# Minibinder mutations against a PaaI family thioesterase

The target was a PaaI family thioesterase from Sphingosinicellaceae.

Target sequence: MTLPDQLPPYAAMLGLRQQGGALVMPYDVSLIGSPGRLHGGSVAGLMEIAGNLAVRAALAGVSAQVKPINVTVDYLREGALEDTFAEAFLMRIGRRVANVRVEAWQSDRNRPIAAARMNLLIVRQTAA

Starting binder: DENEVTFTDDDETLTIVRNDDGSLTVTLTDGDDTSTYNVPATPDGNYVVVAFEQRPDGRFRMTYFYFRALRMLFQ

All structures and outcomes here came from computational prediction, not from experiments.

## Candidate 1

The binder's mutations were phenylalanine 60 to methionine, tyrosine 66 to valine and leucine 70 to tryptophan. On binder strand 6, Phe60 had paired backbones with target Tyr75, while Tyr66 had hydrogen-bonded to target Glu48 and rested against Pro68. Helix residue Leu70 had touched target Ile69.

Predicted binding was far weaker than for the starting design, the initial working design. No reliable pose emerged, leaving the cause unresolved.

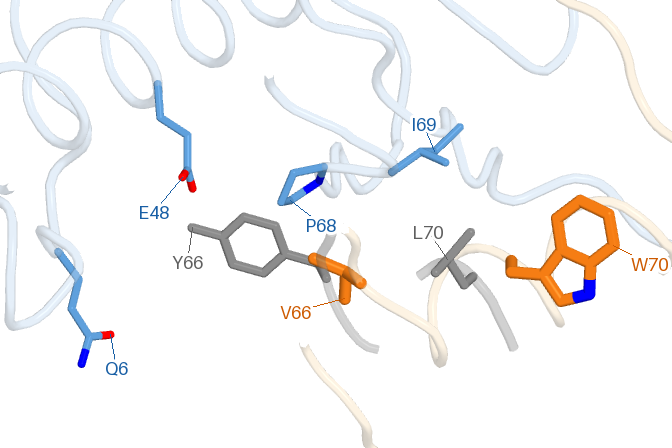
Tyrosine 66 to valine and leucine 70 to tryptophan, with old side chains gray, new ones orange and target residues, including Glu48, Pro68 and Ile69, blue. Throughout, dashed lines are the polar contacts of just the one model drawn; only those that persist from model to model count as bonds in the text.

## Candidate 2

This candidate changed leucine 28 to tyrosine, arginine 59 to tryptophan and methionine 72 to isoleucine. These had respectively touched target Asn70, Leu76, and Lys67 with Leu121.

Predicted affinity was about unchanged. Trp59 spread across target Tyr75 to Glu78 and Ile72 kept methionine's partners, but Tyr28 made no lasting contact. Gains and losses may have cancelled.

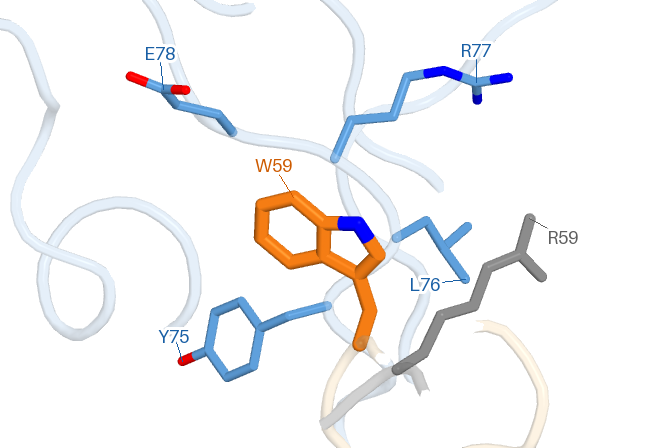
Arginine 59 to tryptophan, beside target Tyr75, Leu76, Arg77 and Glu78.

## Candidate 3

The lone mutation was aspartate 11 to leucine, in a loop that had grazed target Arg92.

It scored level with the working design. Leu11 found no stable partner, suggesting this position contributed little.

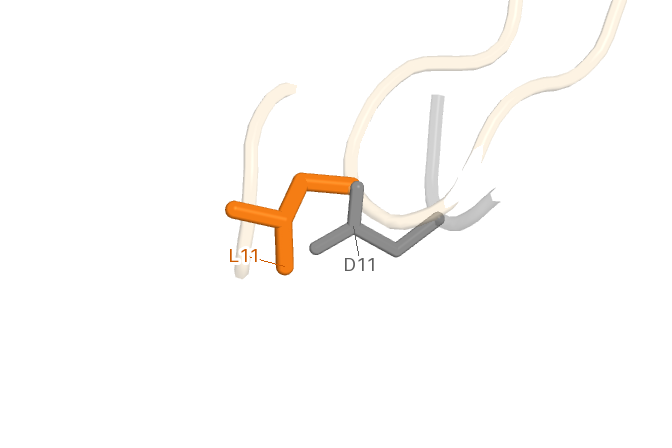
Aspartate 11 to leucine, with the old binder overlaid on the new pose and no target residue close enough to draw.

## Candidate 4

The mutations were phenylalanine 60 to glutamate, tyrosine 64 to methionine and leucine 70 to phenylalanine. Alongside Phe60's pairing with target Tyr75 and Leu70's contact with Ile69, Tyr64 had paired with target Val71 and hydrogen-bonded to Glu48.

Predicted affinity was lower. Backbone pairing and the Ile69 contact survived, but Met64 had no hydroxyl to offer target Glu48, one plausible cost among these changes.

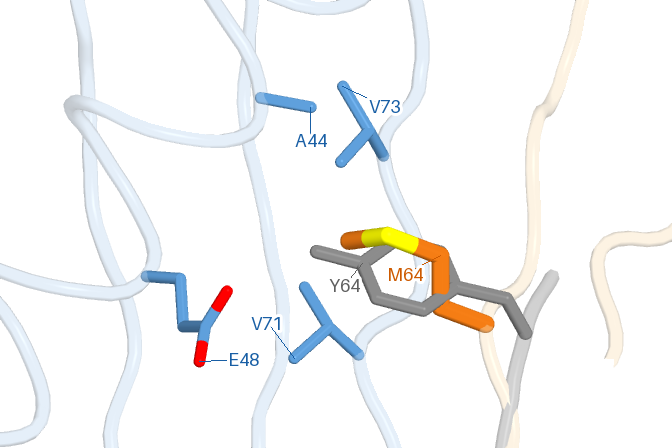
Tyrosine 64 to methionine, near target Glu48 and Val71.

## Candidate 5

This candidate combined asparagine 46 to glutamine, arginine 61 to isoleucine and tyrosine 66 to valine. Loop residue Asn46 had lacked a partner, Arg61 had formed a salt bridge with target Asp74, and Tyr66 had reached target Glu48.

It was predicted to bind worse. Gln46 stayed unengaged, Ile61 merely touched target Asp74, and Val66 kept Pro68 but fell short of Glu48. Losing the bridge or the ring may have mattered.

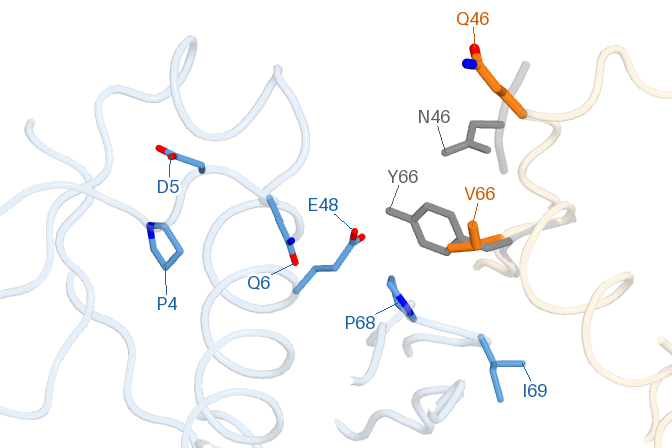
Tyrosine 66 to valine and asparagine 46 to glutamine, with target Gln6, Glu48 and Pro68.

## Candidate 6

Tyrosine 66 to phenylalanine removed only the hydroxyl that had bonded to target Glu48.

Predicted binding held steady. Phe66 still lay against target Glu48 and Pro68, so the ring apparently mattered more than the hydrogen bond.

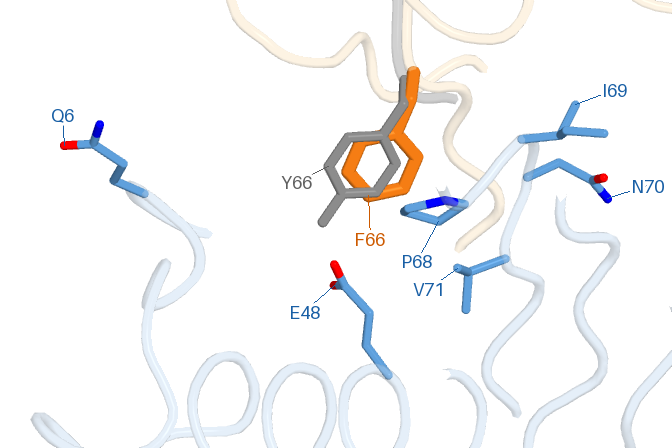
Tyrosine 66 to phenylalanine, near target Glu48, Pro68 and Ile69.

## Candidate 7

The mutations were aspartate 11 to glutamate, tyrosine 64 to isoleucine and tyrosine 66 to glutamine. Asp11 had brushed target Arg92, and both tyrosines had bonded to target Glu48.

The candidate scored below the working design. Glu11 behaved like aspartate, while Ile64 and Gln66 retained only backbone pairing. Without the rings, side-chain contact with target Glu48, Pro68 and Val71 disappeared, probably explaining the drop.

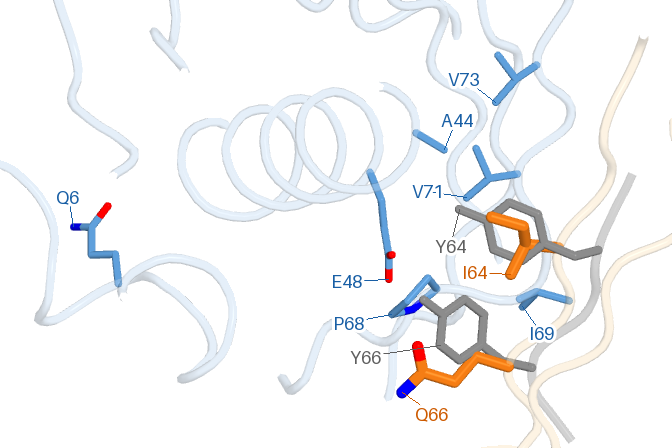
Tyrosine 64 to isoleucine and tyrosine 66 to glutamine, near target Glu48, Pro68 and Val71.

## Candidate 8

This candidate changed tyrosine 47 to phenylalanine, methionine 62 to alanine and tyrosine 66 to proline. Tyr47 had skimmed target Gln6, Met62 had leaned on target Tyr75, and Tyr66 had paired backbones with target Ile69.

Predicted affinity was much lower. Phe47 lost touch, Ala62 no longer reached target Tyr75, and Pro66 lost the pairing. Proline lacks an amide hydrogen, so it likely disrupted the strand shared with the target.

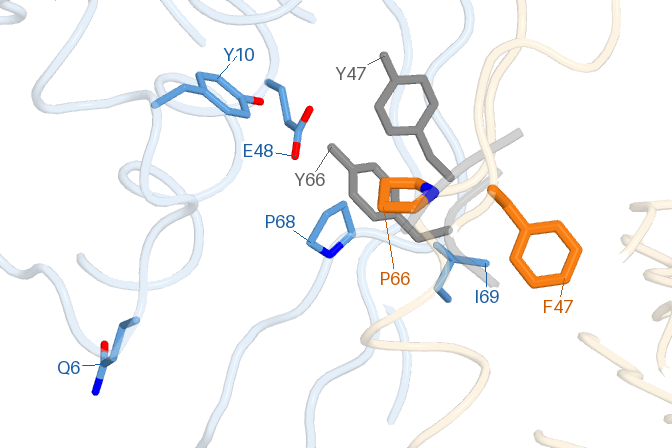
Tyrosine 66 to proline and tyrosine 47 to phenylalanine, with target Gln6, Glu48, Pro68 and Ile69.

## Candidate 9

The mutations were valine 5 to leucine, leucine 14 to methionine and methionine 72 to glutamate. Val5 had no regular partner, Leu14 on strand 2 had touched target Ile69, and helix residue Met72 had lain against target Lys67 and Leu121.

Predicted binding was stronger, and this became the working design. Glu72 formed a salt bridge with target Lys67 and a backbone hydrogen bond to Arg96, while still touching Leu121. Met14 additionally reached target Asn119, and Leu5 remained unengaged. Charge pairing and extra packing were plausible causes, though no mutation was tested alone.

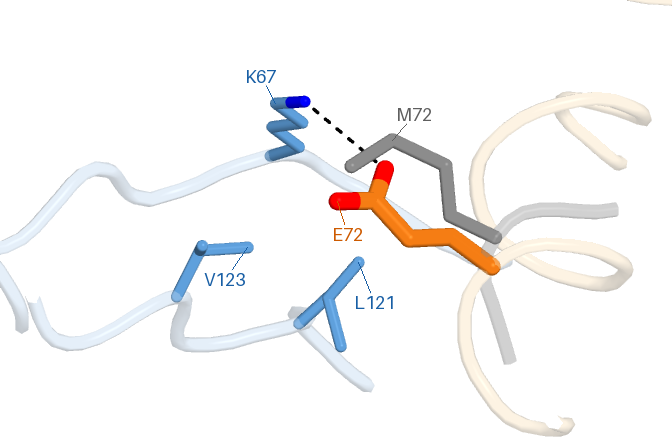
Methionine 72 to glutamate, beside target Lys67, Leu121 and Val123.

## Candidate 10

This candidate combined phenylalanine 60 to tryptophan, arginine 61 to tyrosine and phenylalanine 74 to isoleucine. The old residues had respectively paired with target Tyr75, bridged to Asp74 and grazed Arg96.

Predicted affinity was similar to the new working design's. Trp60 kept the pairing, Tyr61 rested on target Asp74, and Ile74 lost contact. Binder Arg55 picked up a salt bridge to target Asp74, perhaps compensating.

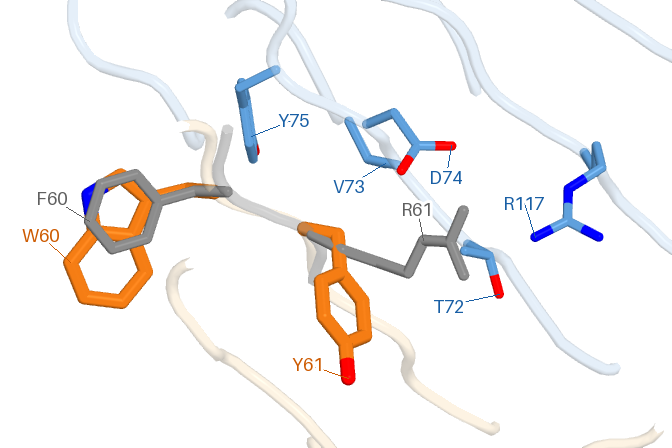
Arginine 61 to tyrosine and phenylalanine 60 to tryptophan, near target Thr72, Asp74 and Tyr75.

## Candidate 11

The mutations were phenylalanine 60 to arginine, leucine 73 to glycine and phenylalanine 74 to tyrosine. Phe60 had paired with target Tyr75. In the helix, Leu73 had contacted target Leu121 and Arg96, which Phe74 also brushed.

It scored far below the working design and had no dependable pose. Glycine removes packing and tends to destabilize helices, but its share of the loss was unknown.

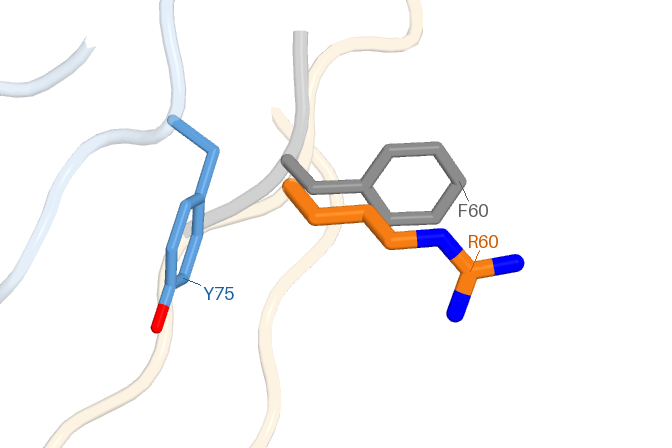
Phenylalanine 60 to arginine, beside target Tyr75.

## Candidate 12

Leucine 24 to phenylalanine altered a strand 3 position with no persistent target contact.

Predicted affinity was higher, and the mutation joined the working design. Phe24 also stayed clear of the target, so contacts did not explain the gain. It may have improved the binder's own packing.

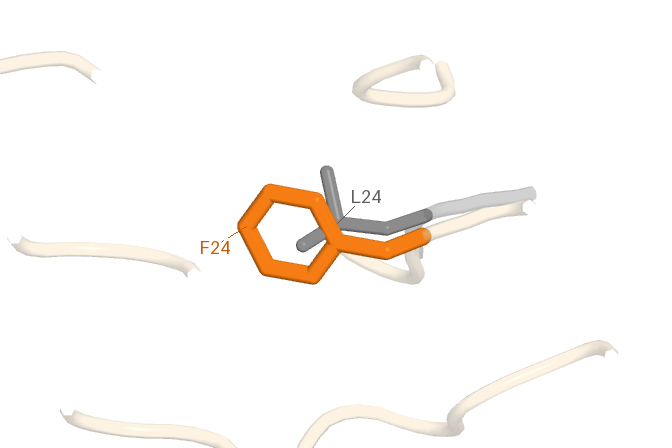
Leucine 24 to phenylalanine, with no target residue close enough to draw.

## Candidate 13

The mutation was leucine 70 to threonine, where the helix had met target Ile69.

Predicted binding barely moved. Thr70 only skimmed target Ile69 and binder Met14 lost it, but binder Leu73 now covered it, possibly making up the difference.

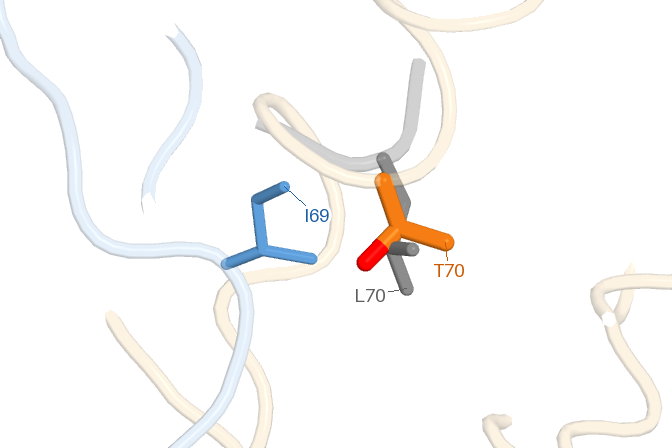
Leucine 70 to threonine, beside target Ile69.

## Candidate 14

This candidate changed aspartate 30 to asparagine, phenylalanine 65 to valine and phenylalanine 74 to tyrosine. Asp30 had formed a salt bridge with target Arg117, Phe65 had covered target Asn70, and Phe74 had brushed target Arg96.

Predicted binding was weaker. Neutral Asn30 lost the bridge, the smaller Val65 hardly reached the target, and Tyr74 had no consistent partner. Any of them could have contributed.

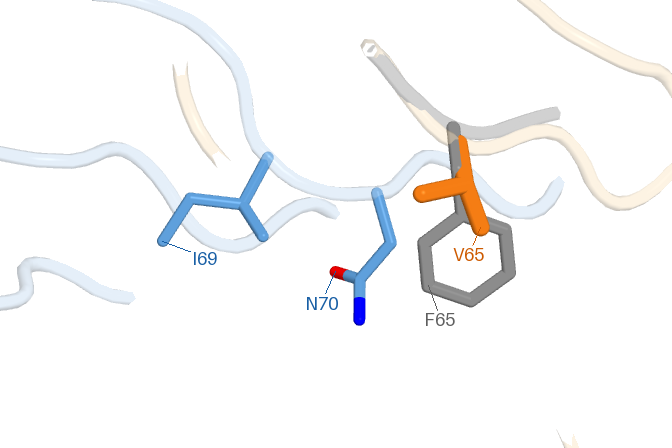
Phenylalanine 65 to valine, near target Ile69 and Asn70.

## Candidate 15

Aspartate 33 to glutamate lengthened a strand 4 residue that had no regular target partner.

The score was essentially unchanged. Glu33 also made no lasting contact, consistent with a peripheral position.

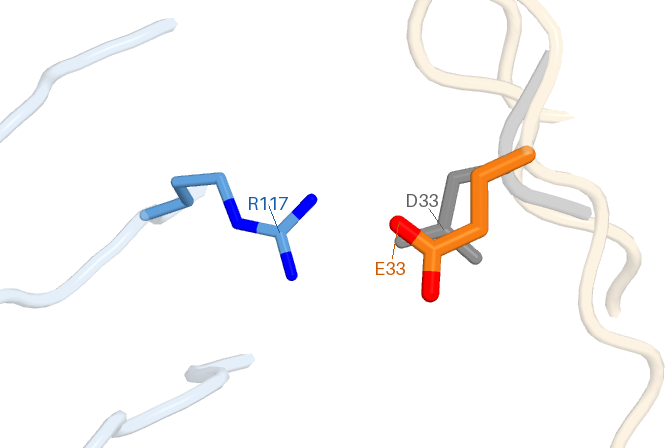
Aspartate 33 to glutamate, with target Arg117.

## Candidate 16

Phenylalanine 74 to tyrosine was tried alone, at the helix position that had grazed target Arg96.

The candidate was predicted to bind worse. Tyr74 lost that faint contact, but so had isoleucine in candidate 10 without an overall penalty, so contacts did not account for the drop. The mutation may also have burdened candidates 11 and 14.

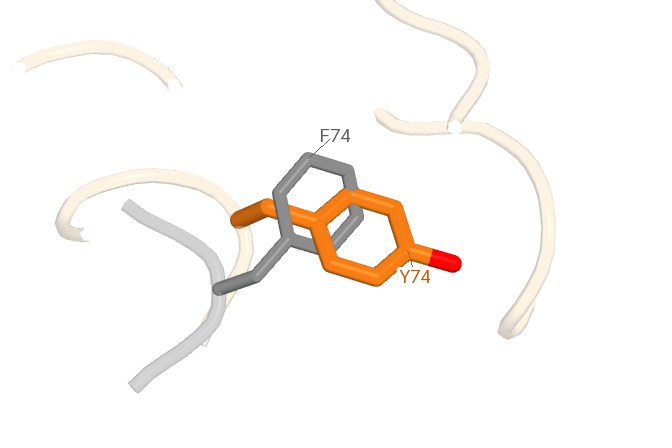
Phenylalanine 74 to tyrosine, with no target residue close enough to draw.

## Candidate 17

Glutamate 12 to aspartate shortened a strand 2 residue that had hydrogen-bonded to target Asn99 and bridged to Arg101.

Predicted affinity stayed comparable. Asp12 kept only the salt bridge, suggesting the hydrogen bond was dispensable.

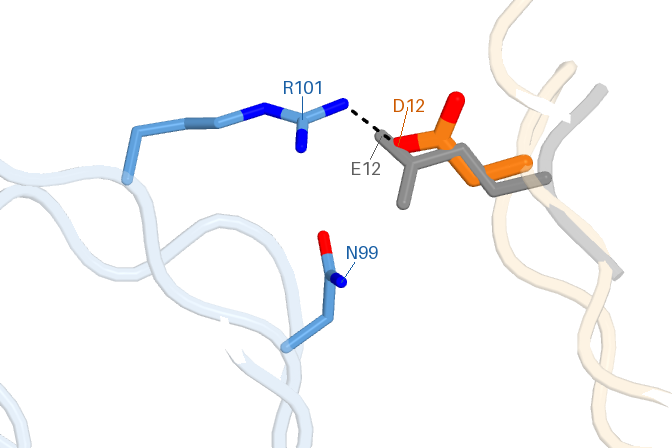
Glutamate 12 to aspartate, near target Asn99 and Arg101.

## Candidate 18

The mutations were leucine 28 to methionine, arginine 61 to tyrosine and leucine 73 to methionine. Leu28 had skimmed target Asn70, Arg61 had bridged to target Asp74, and Leu73 had contacted target Leu121 and Arg96.

It scored alongside the working design. Met28 remained marginal, Tyr61 traded the bridge for packing, and Met73 added target Ile69, which binder Met14 lost. These exchanges may have balanced.

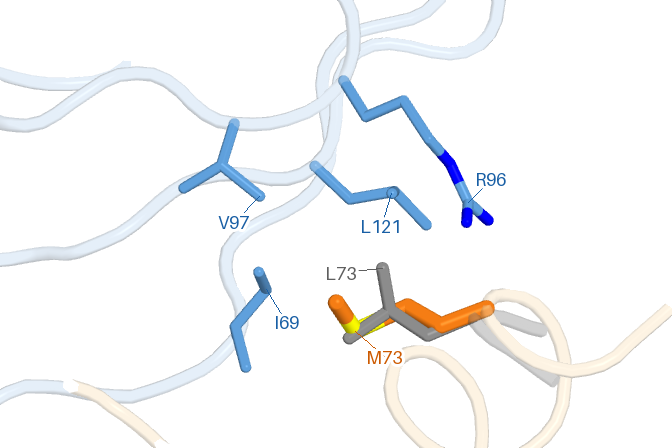
Leucine 73 to methionine, among target Ile69, Arg96, Val97 and Leu121.

## Candidate 19

Glutamate 12 to serine removed the carboxylate that had engaged target Asn99 and Arg101.

Predicted binding was much the same. Ser12 only brushed target Asn99, implying that even the salt bridge contributed little.

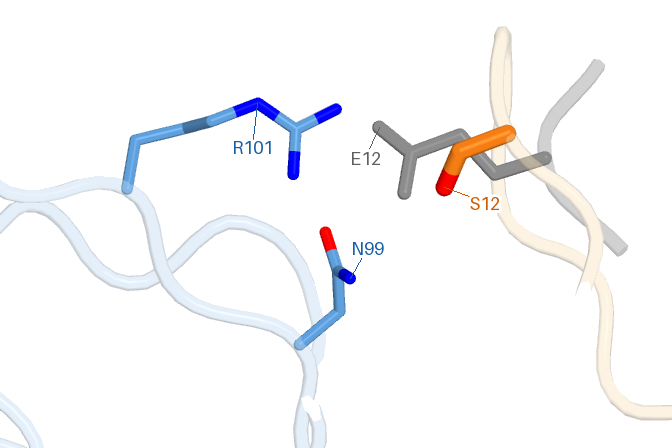
Glutamate 12 to serine, near target Asn99 and Arg101.

## What the predictions favored

Candidate 12 was the best design, with predicted binding far stronger than the start's. It carried valine 5 to leucine, leucine 14 to methionine, leucine 24 to phenylalanine and methionine 72 to glutamate.

Final binder: DENELTFTDDDETMTIVRNDDGSFTVTLTDGDDTSTYNVPATPDGNYVVVAFEQRPDGRFRMTYFYFRALRELFQ

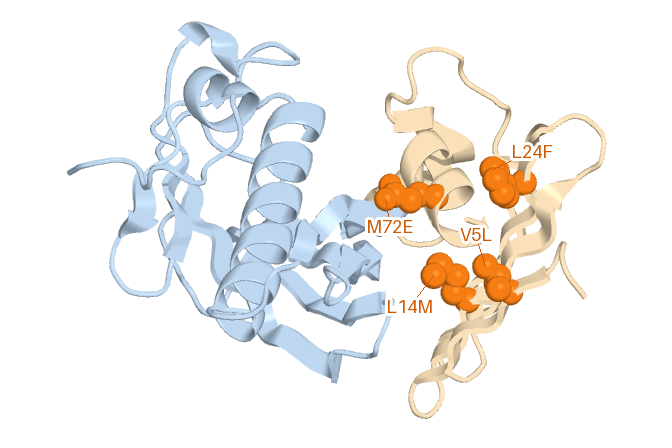
The final complex, with the target pale blue, the binder pale orange and mutated side chains as orange spheres.

The predictions favored a binder strand whose positions 60, 62, 64 and 66 paired with target Tyr75, Val73, Val71 and Ile69. Rings at binder 64 and 66 packed around target Glu48, with phenylalanine sufficient at 66. Every candidate that shrank Met62 or Phe65 scored lower, though always with other mutations.

Beside that strand, the favored binder placed hydrophobic residues at 14 and 73 toward target Ile69 and Leu121, and acids at 72 and 30 toward target Lys67 and Arg117. Away from the target, phenylalanine outscored leucine at binder 24. Positions 11, 12, 33 and 70 tolerated the single substitutions tried.

The predictions argued against tyrosine at binder 74 and, from combined mutations only, against non-aromatic residues at 64 or 66, proline in the pairing strand and glycine in the helix.